A protein surface that mixes exposed aromatic rings with carboxylates poses a double problem: a partner must cover the rings without stranding the charges away from water. Such a surface, formed by helices and loops of a barstar (barnase inhibitor) domain-containing protein from Bacillota, was the target for a nanobody. All structures, and all gains or losses in affinity described here, were computed rather than measured.

The target sequence was MEERQIVLDFTGCKYITEVHWRIRDTFHFPGFYGENLDALWDMGCDYIGSWKPETTTAIIIRGVYQLPKDIREYFLDKIMGVFYDIENFYKDFKIKVRFKIKD

The starting nanobody was QVQLQESGGGLVQAGGSLRLSCAASGNISTLKNAGWYRQAPGKEREFVAGIHGDILNYADSVKGRFTISRDNAKNTVYLQMNSLKPEDTAVYYCAALDPSLRKGYWGQGTQVTVSS

A model of the two together, with the target as the first chain:
């Protein structure tokens, strides 16, 4: 079984748009990415997981404690909610994706 | 509501070919994330082939023999199966991921039987 590790690092981000840029660049979303929760869901379903079921994708998230308080709270409440929805969405098709904050 | 309907299954001799079709109806506008799975008796459903965006993926057991394709104008996904082997015998299921409806869909399945 193959494991693909991806580091999603928010160190140095001061604005929510920078958080979206780090996500876009880390997962190689197309340039028309809309930088909102619906866009994150749509692009995440296309680009984060692998259709190869023998491949586990582990996303290691860093720099969350270093985010400004309002952005950190939004990230933990809303963006992580979308990430967990993506995890569950893929599980119905035996595609393994796992998000883990390691600060 | 989105419905997925498979067709093209049947009985074929080893070495032969079949083309499966999966047609989508309802509010789904484009099958950008779709794939094929199969389930042999007594086994778990397994991935065969998938399309997401422009990226194609295949299970190792079918690489070089099966081809997935999509016709966006017809909202249809195809599985061309060549050089069929008895171990390809299974019920083949179409699957589609519709992020706008936040839901994935399964078809009812079509039987493929490959005789020796």
């Amino acid at each position: 079984m193959e494991e693909r590790q991806i580091v999603l690092d928010f160190t140095g981000c001061k604005y929510i748009t920078e958080v979206h840029w780090r996500i876009r660049d880390t997962f190689h979303f197309p340039g028309f990415y809309g930088e909102n929760l619906d866009a994150l869901w749509d692009m995440g379903c296309d680009y984060i997981g692998s259709w190869k079921p023998e491949t586990t994708t582990a996303i290691i998230i860093r720099g969350v404690y270093q985010l400004p308080k309002d952005i950190r709270e939004y990230f933990l409440d809303k963006i992580m909610g979308v990430f967990y929805d993506i995890e569950n969405f893929y599980k119905d098709f035996k595609i393994k994706v796992r998000f883990k904050i390691k600060d | 509501q989105v419905q997925l309907q498979e067709s093209g299954g049947g009985l074929v001799q080893a070495g032969g070919s079949l083309r499966l079709s999966c047609a989508a109806s309802g509010n789904i506008s484009t099958l950008k994330n779709a794939g094929w799975y199969r389930q042999a008796p007594g086994k778990e459903r397994e991935f065969v082939a998938g399309i997401h965006g422009d990226i194609l993926n295949y299970a190792d057991s079918v690489k070089g023999r099966f081809t997935i394709s999509r016709d966006n104008a017809k909202n249809t996904v195809y599985l061309q199966m060549n050089s069929l082997k008895p171990e390809d015998t299974a019920v083949y299921y179409c699957a589609a991921l519709d992020p706008s409806l936040r839901k994935g869909y399964w078809g009812q399945g079509t039987q493929v039987t490959v005789s020796s």

Residues are numbered sequentially along each chain, not by an antibody scheme. Every substitution was in the nanobody, and each mutant was compared with the parent sequence, the best design up to that point.

In silico, Asn33→Trp in CDR1 raised affinity. Asparagine had hydrogen-bonded to target Asp46; the indole packed against that residue instead, while the nanobody's His52 gained a hydrogen bond to it. Framework residues Tyr37 and Phe47 lost their packing on target Trp51. The gain probably came from covering more surface while still satisfying the carboxylate. This mutant became the parent.

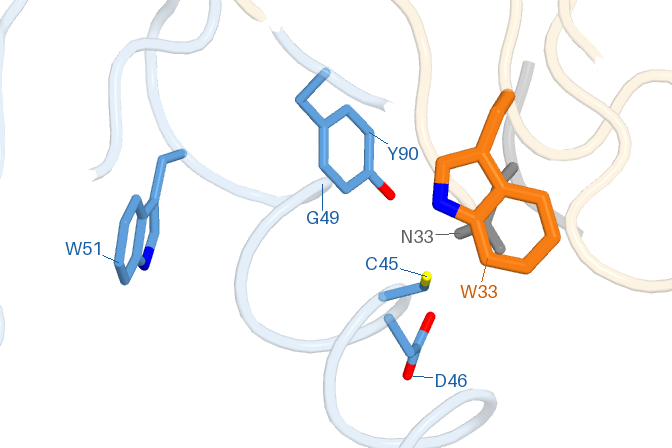
Asn33→Trp near target Asp46 and Trp51, with the old side chain gray, the new one orange and target residues blue. The close-ups each come from a single predicted structure, whose polar contacts are dashed; a bond that most other predictions lack is treated as absent in the text.

With Leu97→Thr in CDR3, the target was predicted to be engaged better than by the parent. Leucine had packed against target Phe89, Tyr90 and Phe93, whereas threonine gave up Tyr90. The contacts alone did not explain the gain, though a shorter side chain may have fitted more easily. Thr97 was retained.

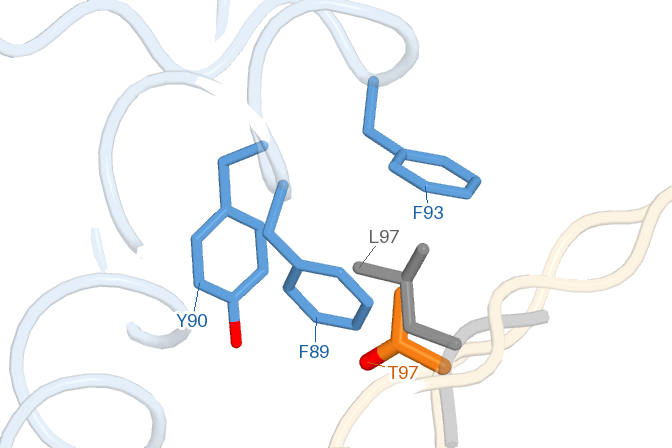
Leu97→Thr beside target Phe89, Tyr90 and Phe93.

Ser29→Arg in CDR1 was expected to lower affinity. Neither side chain made lasting contact with the target, so the cause was unclear, but adding positive charge near an acidic site was evidently not enough. Serine stayed.

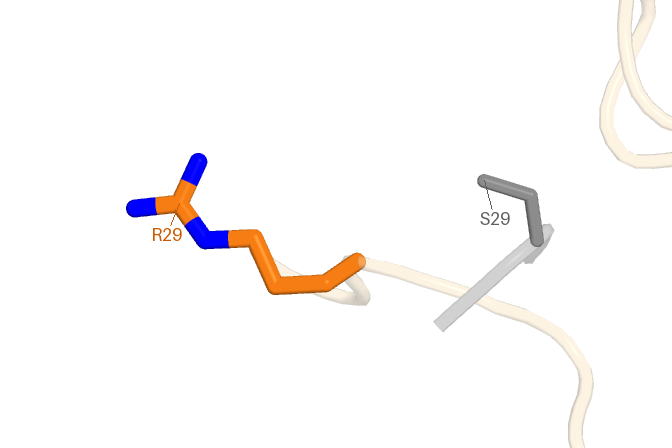
Ser29→Arg, with the old binder laid onto the new pose and no target residue close enough to draw.

Gly104→Met in CDR3 gave a much looser predicted binder. Glycine had only grazed target Phe89 and Phe93, and the mutant could not be placed reliably on the target. A side chain here may have crowded the rings or disfavored a backbone conformation open to glycine. The mutant was discarded.

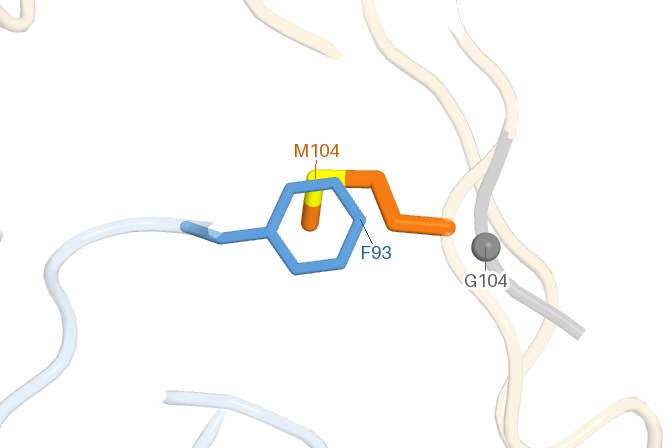
Gly104→Met near target Phe93, with the mutant laid onto the parent's pose.

Against the parent, the neighboring Lys103→Pro mutant lost heavily on predicted affinity and was dropped. Lysine had made only marginal contact with target Phe89, yet with proline no dependable binding mode emerged. Proline restricts the backbone and removes its amide hydrogen, so a distorted CDR3 was a plausible cause.

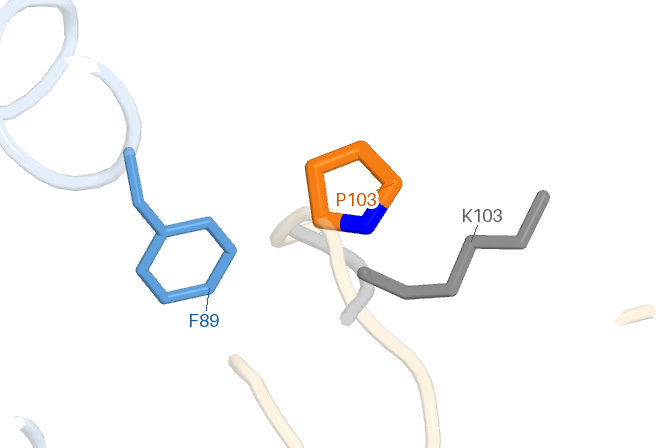
Lys103→Pro near target Phe89, with the mutant laid onto the parent's pose.

Tyr58→Trp in CDR2, combined with Thr97→Met and Pro99→Met in CDR3, lowered affinity in silico. Residue 58 went from brushing target Lys52 to forming a backbone hydrogen bond with it. Met97 added packing on target Tyr90, and Met99 on Phe89, while existing contacts at both positions survived. More contact therefore did not ensure a better design. No single substitution could be blamed, and none was kept.

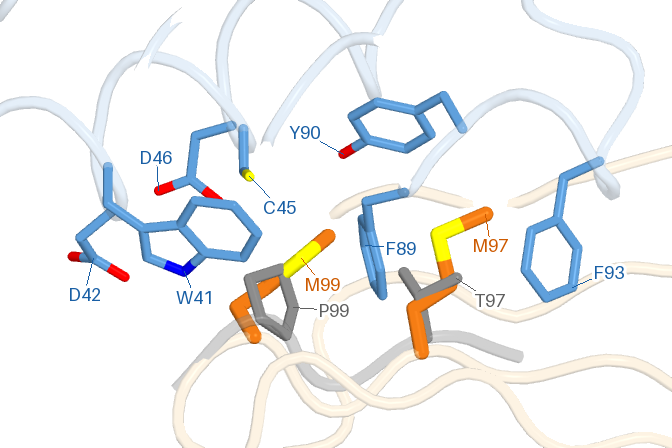
Thr97→Met and Pro99→Met among target Trp41, Cys45, Phe89, Tyr90 and Phe93.

With Pro99→Ile alone, the modelled nanobody engaged the target better than the parent did. Proline had packed on target Cys45 and made a backbone hydrogen bond to Trp41. Isoleucine preserved both and also packed against Trp41, while the nanobody's Arg102 gained a salt bridge to target Asp38. A branched hydrocarbon apparently suited this nonpolar patch, and Ile99 was carried forward.

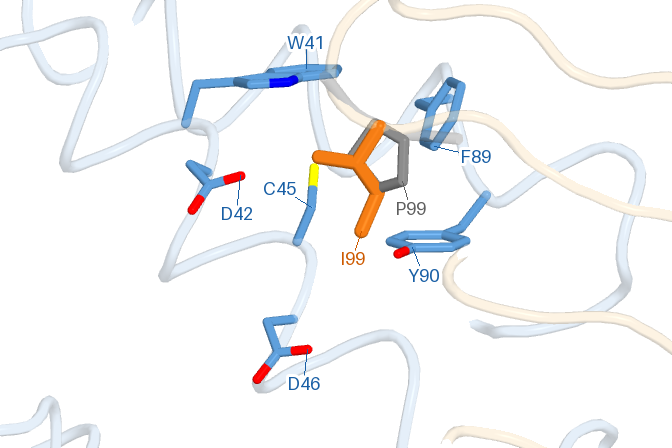
Pro99→Ile beside target Trp41 and Cys45.

Ile99→Phe was expected to reduce affinity. The backbone hydrogen bond and Cys45 contact persisted, but the ring packed on target Asp46 and Phe89 in place of Trp41. The nanobody's Trp33 also reached target Gly49. These additions seemingly did not repay the lost fit against Trp41, and isoleucine remained.

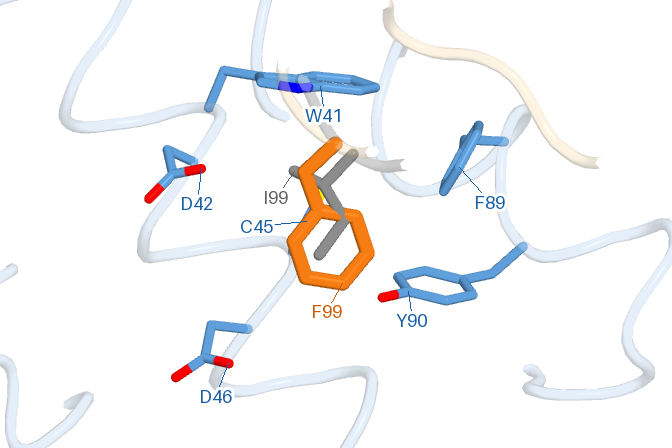
Ile99→Phe among target Trp41, Cys45, Asp46 and Phe89.

Ala34→Leu in CDR1 with Asp54→Thr in CDR2 yielded a tighter predicted binder. Neither position held a stable target contact before or after. Elsewhere, the nanobody's Lys32 gained packing on target Asp46, and His52 a hydrogen bond to the Gly49 backbone. Repositioned loops or the removal of a negative charge might have helped, but the effects were not separated. Both substitutions entered the parent.

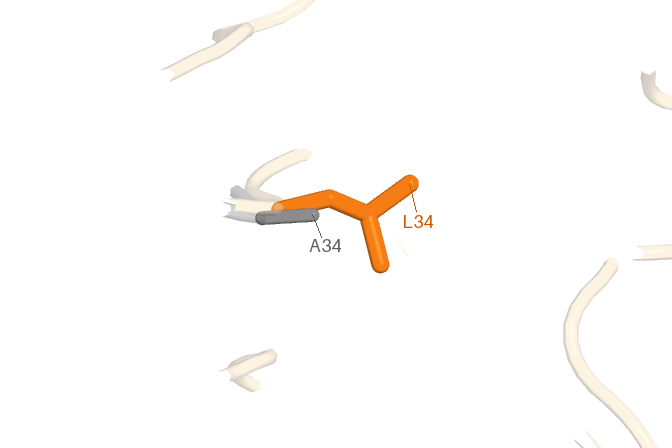
Ala34→Leu, with no target residue close enough to draw.

Compared with this parent, the Gly104→Asp mutant lost badly on computed affinity and was rejected. Glycine's light contact with target Phe89 and Phe93 again gave way to an unresolved pose. Since a nonpolar and a charged replacement had fared alike, the position probably required glycine's small size or backbone freedom.

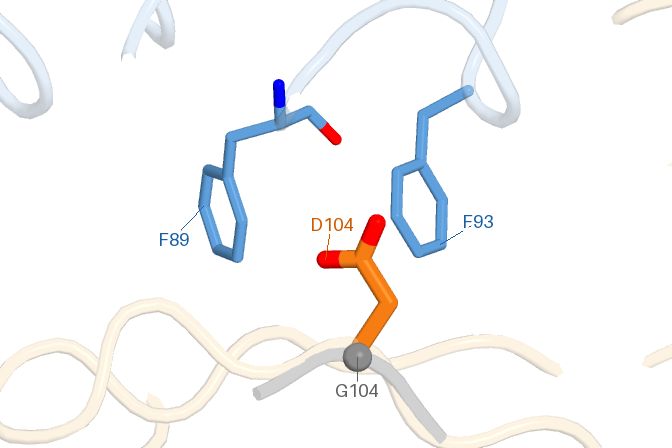
Gly104→Asp near target Phe89 and Phe93, with the mutant laid onto the parent's pose.

In silico, Asp98→Ile in CDR3 sharply lowered affinity. Aspartate had just touched target Phe89; isoleucine made no persistent contact. The nanobody's Arg102 gained a salt bridge to target Asp85, but its Lys63 approached the like-charged target Lys52. These shifts suggested that Asp98, which was kept, helped to shape the loop and orient the binder.

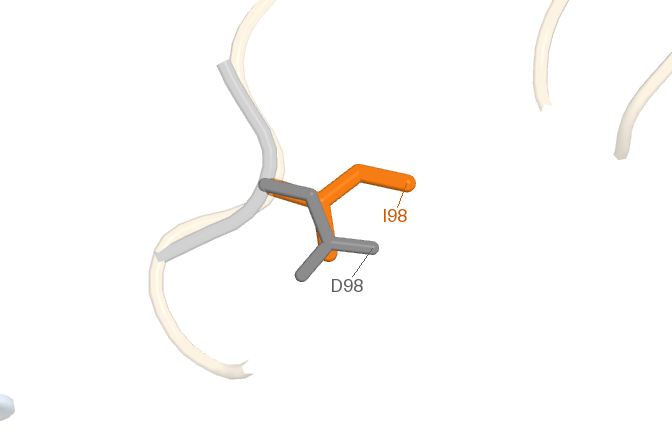
Asp98→Ile, with no target residue close enough to draw.

With Tyr105→Leu in CDR3, predicted engagement was worse than the parent's. Both side chains merely skimmed target Phe93, but the nanobody's Asn57 lost its hydrogen bond to the backbone of target Ser50. The effect was presumably indirect, and tyrosine stayed.

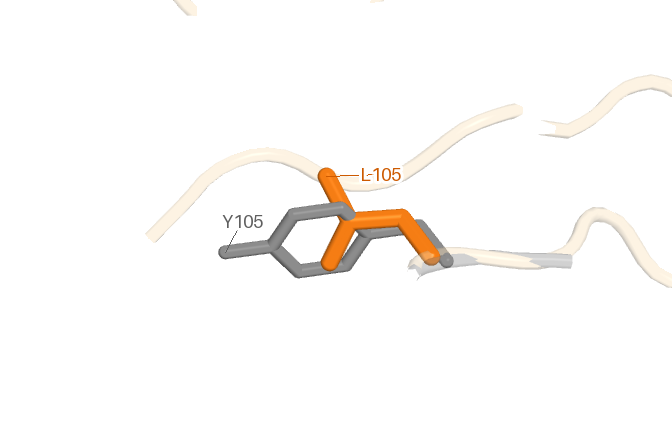
Tyr105→Leu, with no target residue close enough to draw.

Trp33→Arg, Thr97→Gln and Ile99→Pro together were expected to lower affinity greatly. In the parent, Trp33 now packed on target Phe93 and Ile95, Thr97 on Phe89 and Phe93, and Ile99 on Trp41 and Cys45. The mutant had no credible pose and was set aside. Disturbing several nonpolar contacts at once was a likely cause, although individual contributions were unknown.

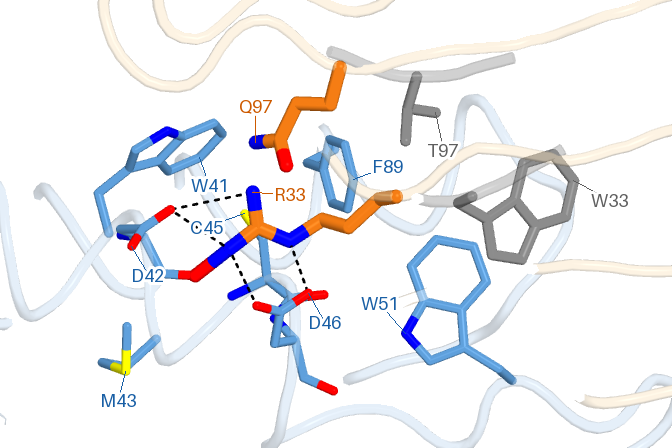
Trp33→Arg and Thr97→Gln, with target residues including Trp41, Asp46, Trp51 and Phe89.

The CDR3 combination of Ala96→Val, Asp98→His and Arg102→Asn produced a far looser binder in the model. Val96, like alanine, only grazed target Phe93, and His98 lost aspartate's faint contact with Phe89. Asn102 still packed on target Trp41 but could not replace arginine's salt bridge to Asp38, and the nanobody's Asn57 lost its bond to the target Ser50 backbone. Either the lost ion pair or the removal of Asp98 could have contributed. The parent stood.

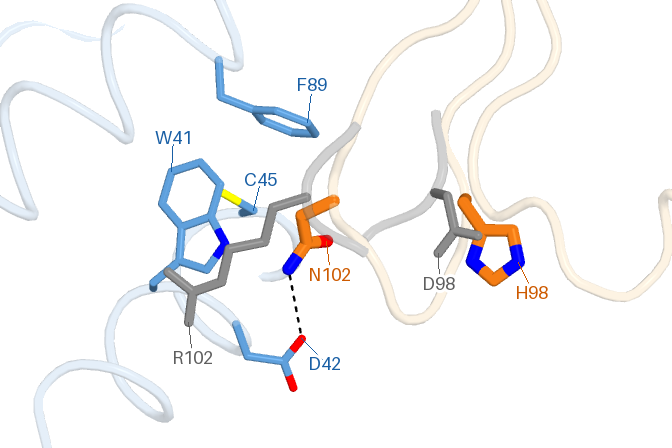
Arg102→Asn and Asp98→His near target Trp41, Asp42, Cys45 and Phe89, with the old binder laid onto the new pose.

Against the parent, the Ile99→Asn mutant lost on predicted affinity. It kept the backbone hydrogen bond to target Trp41 but traded packing on Trp41 and Cys45 for Phe89. The nanobody's His52 lost its hydrogen bonds to target Asp46 and Gly49, although Arg102 gained a salt bridge to Asp85. A small polar amide appeared ill suited to the patch, so Ile99 was retained.

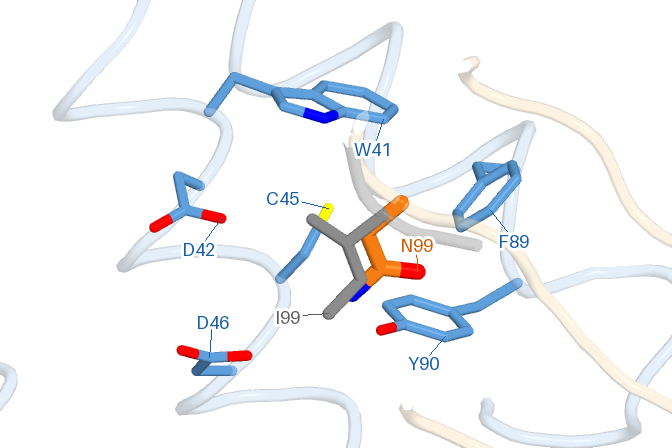
Ile99→Asn among target Trp41, Cys45, Asp46 and Phe89.

In silico, Thr30→Ile and Lys32→Asn in CDR1, with Gly53→Arg in CDR2, raised affinity. Position 30 remained without steady target contact. Lys32 had packed and formed a salt bridge with target Asp46; Asn32 hydrogen-bonded to Tyr90 instead, while Arg53 took over the salt bridge from a previously noncontacting position. The nanobody's Trp33 gained packing on target Pro53, and Arg45 a backbone hydrogen bond to Lys94, though Asn57 lost its bond to Ser50. Pairing Asp46 from CDR2 may have freed position 32 for another partner, but the credit belonged to the set, which was adopted.

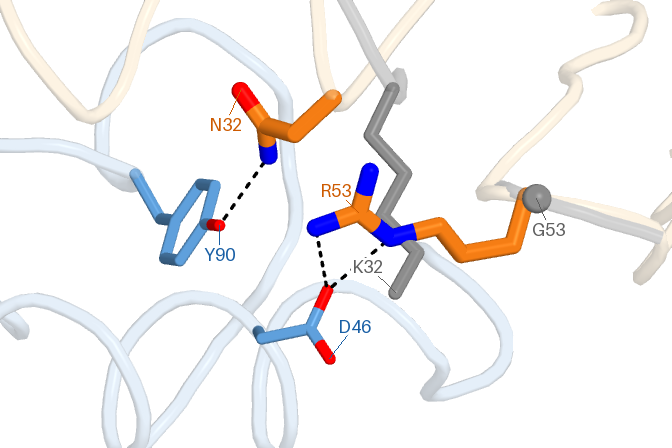
Lys32→Asn and Gly53→Arg beside target Asp46 and Tyr90.

This mutant was the best design overall, with a confidently modelled interface and a predicted affinity far above that of the starting nanobody. It carried Ile30, Asn32, Trp33, Leu34, Arg53, Thr54, Thr97 and Ile99.

Its sequence was QVQLQESGGGLVQAGGSLRLSCAASGNISILNWLGWYRQAPGKEREFVAGIHRTILNYADSVKGRFTISRDNAKNTVYLQMNSLKPEDTAVYYCAATDISLRKGYWGQGTQVTVSS

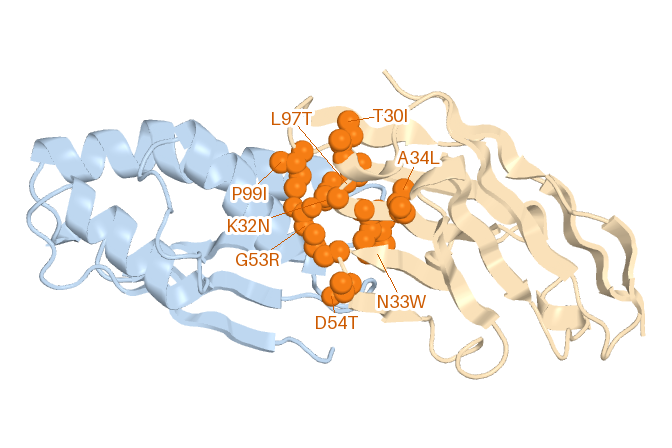
The final complex, with the target pale blue, the nanobody pale orange and side chains that differ from the start as orange spheres.

For this target, the predictions favored closely fitted packing bordered by complementary charges. Target Trp41 and Cys45 were best served by a branched aliphatic residue at nanobody position 99, and Phe89 and Phe93 by a compact threonine at 97, with Tyr37, Ala95 and Trp106 also covering Phe93. A large aromatic at 33 rested on target Pro53 and Ile95, with Phe47 also on Pro53. Among the polar partners, the nanobody's His52 and Arg53 met target Asp46, Arg102 met Asp38, Asn32 met Tyr90, and Asp60 met Lys52.

The predictions disfavored phenylalanine or asparagine in place of Ile99, arginine at 29, leucine at 105 and, most strongly, replacing Asp98 or Gly104 or putting proline at 103. These CDR3 residues hardly touched the target, but probably held the loop in the shape that its contacts required.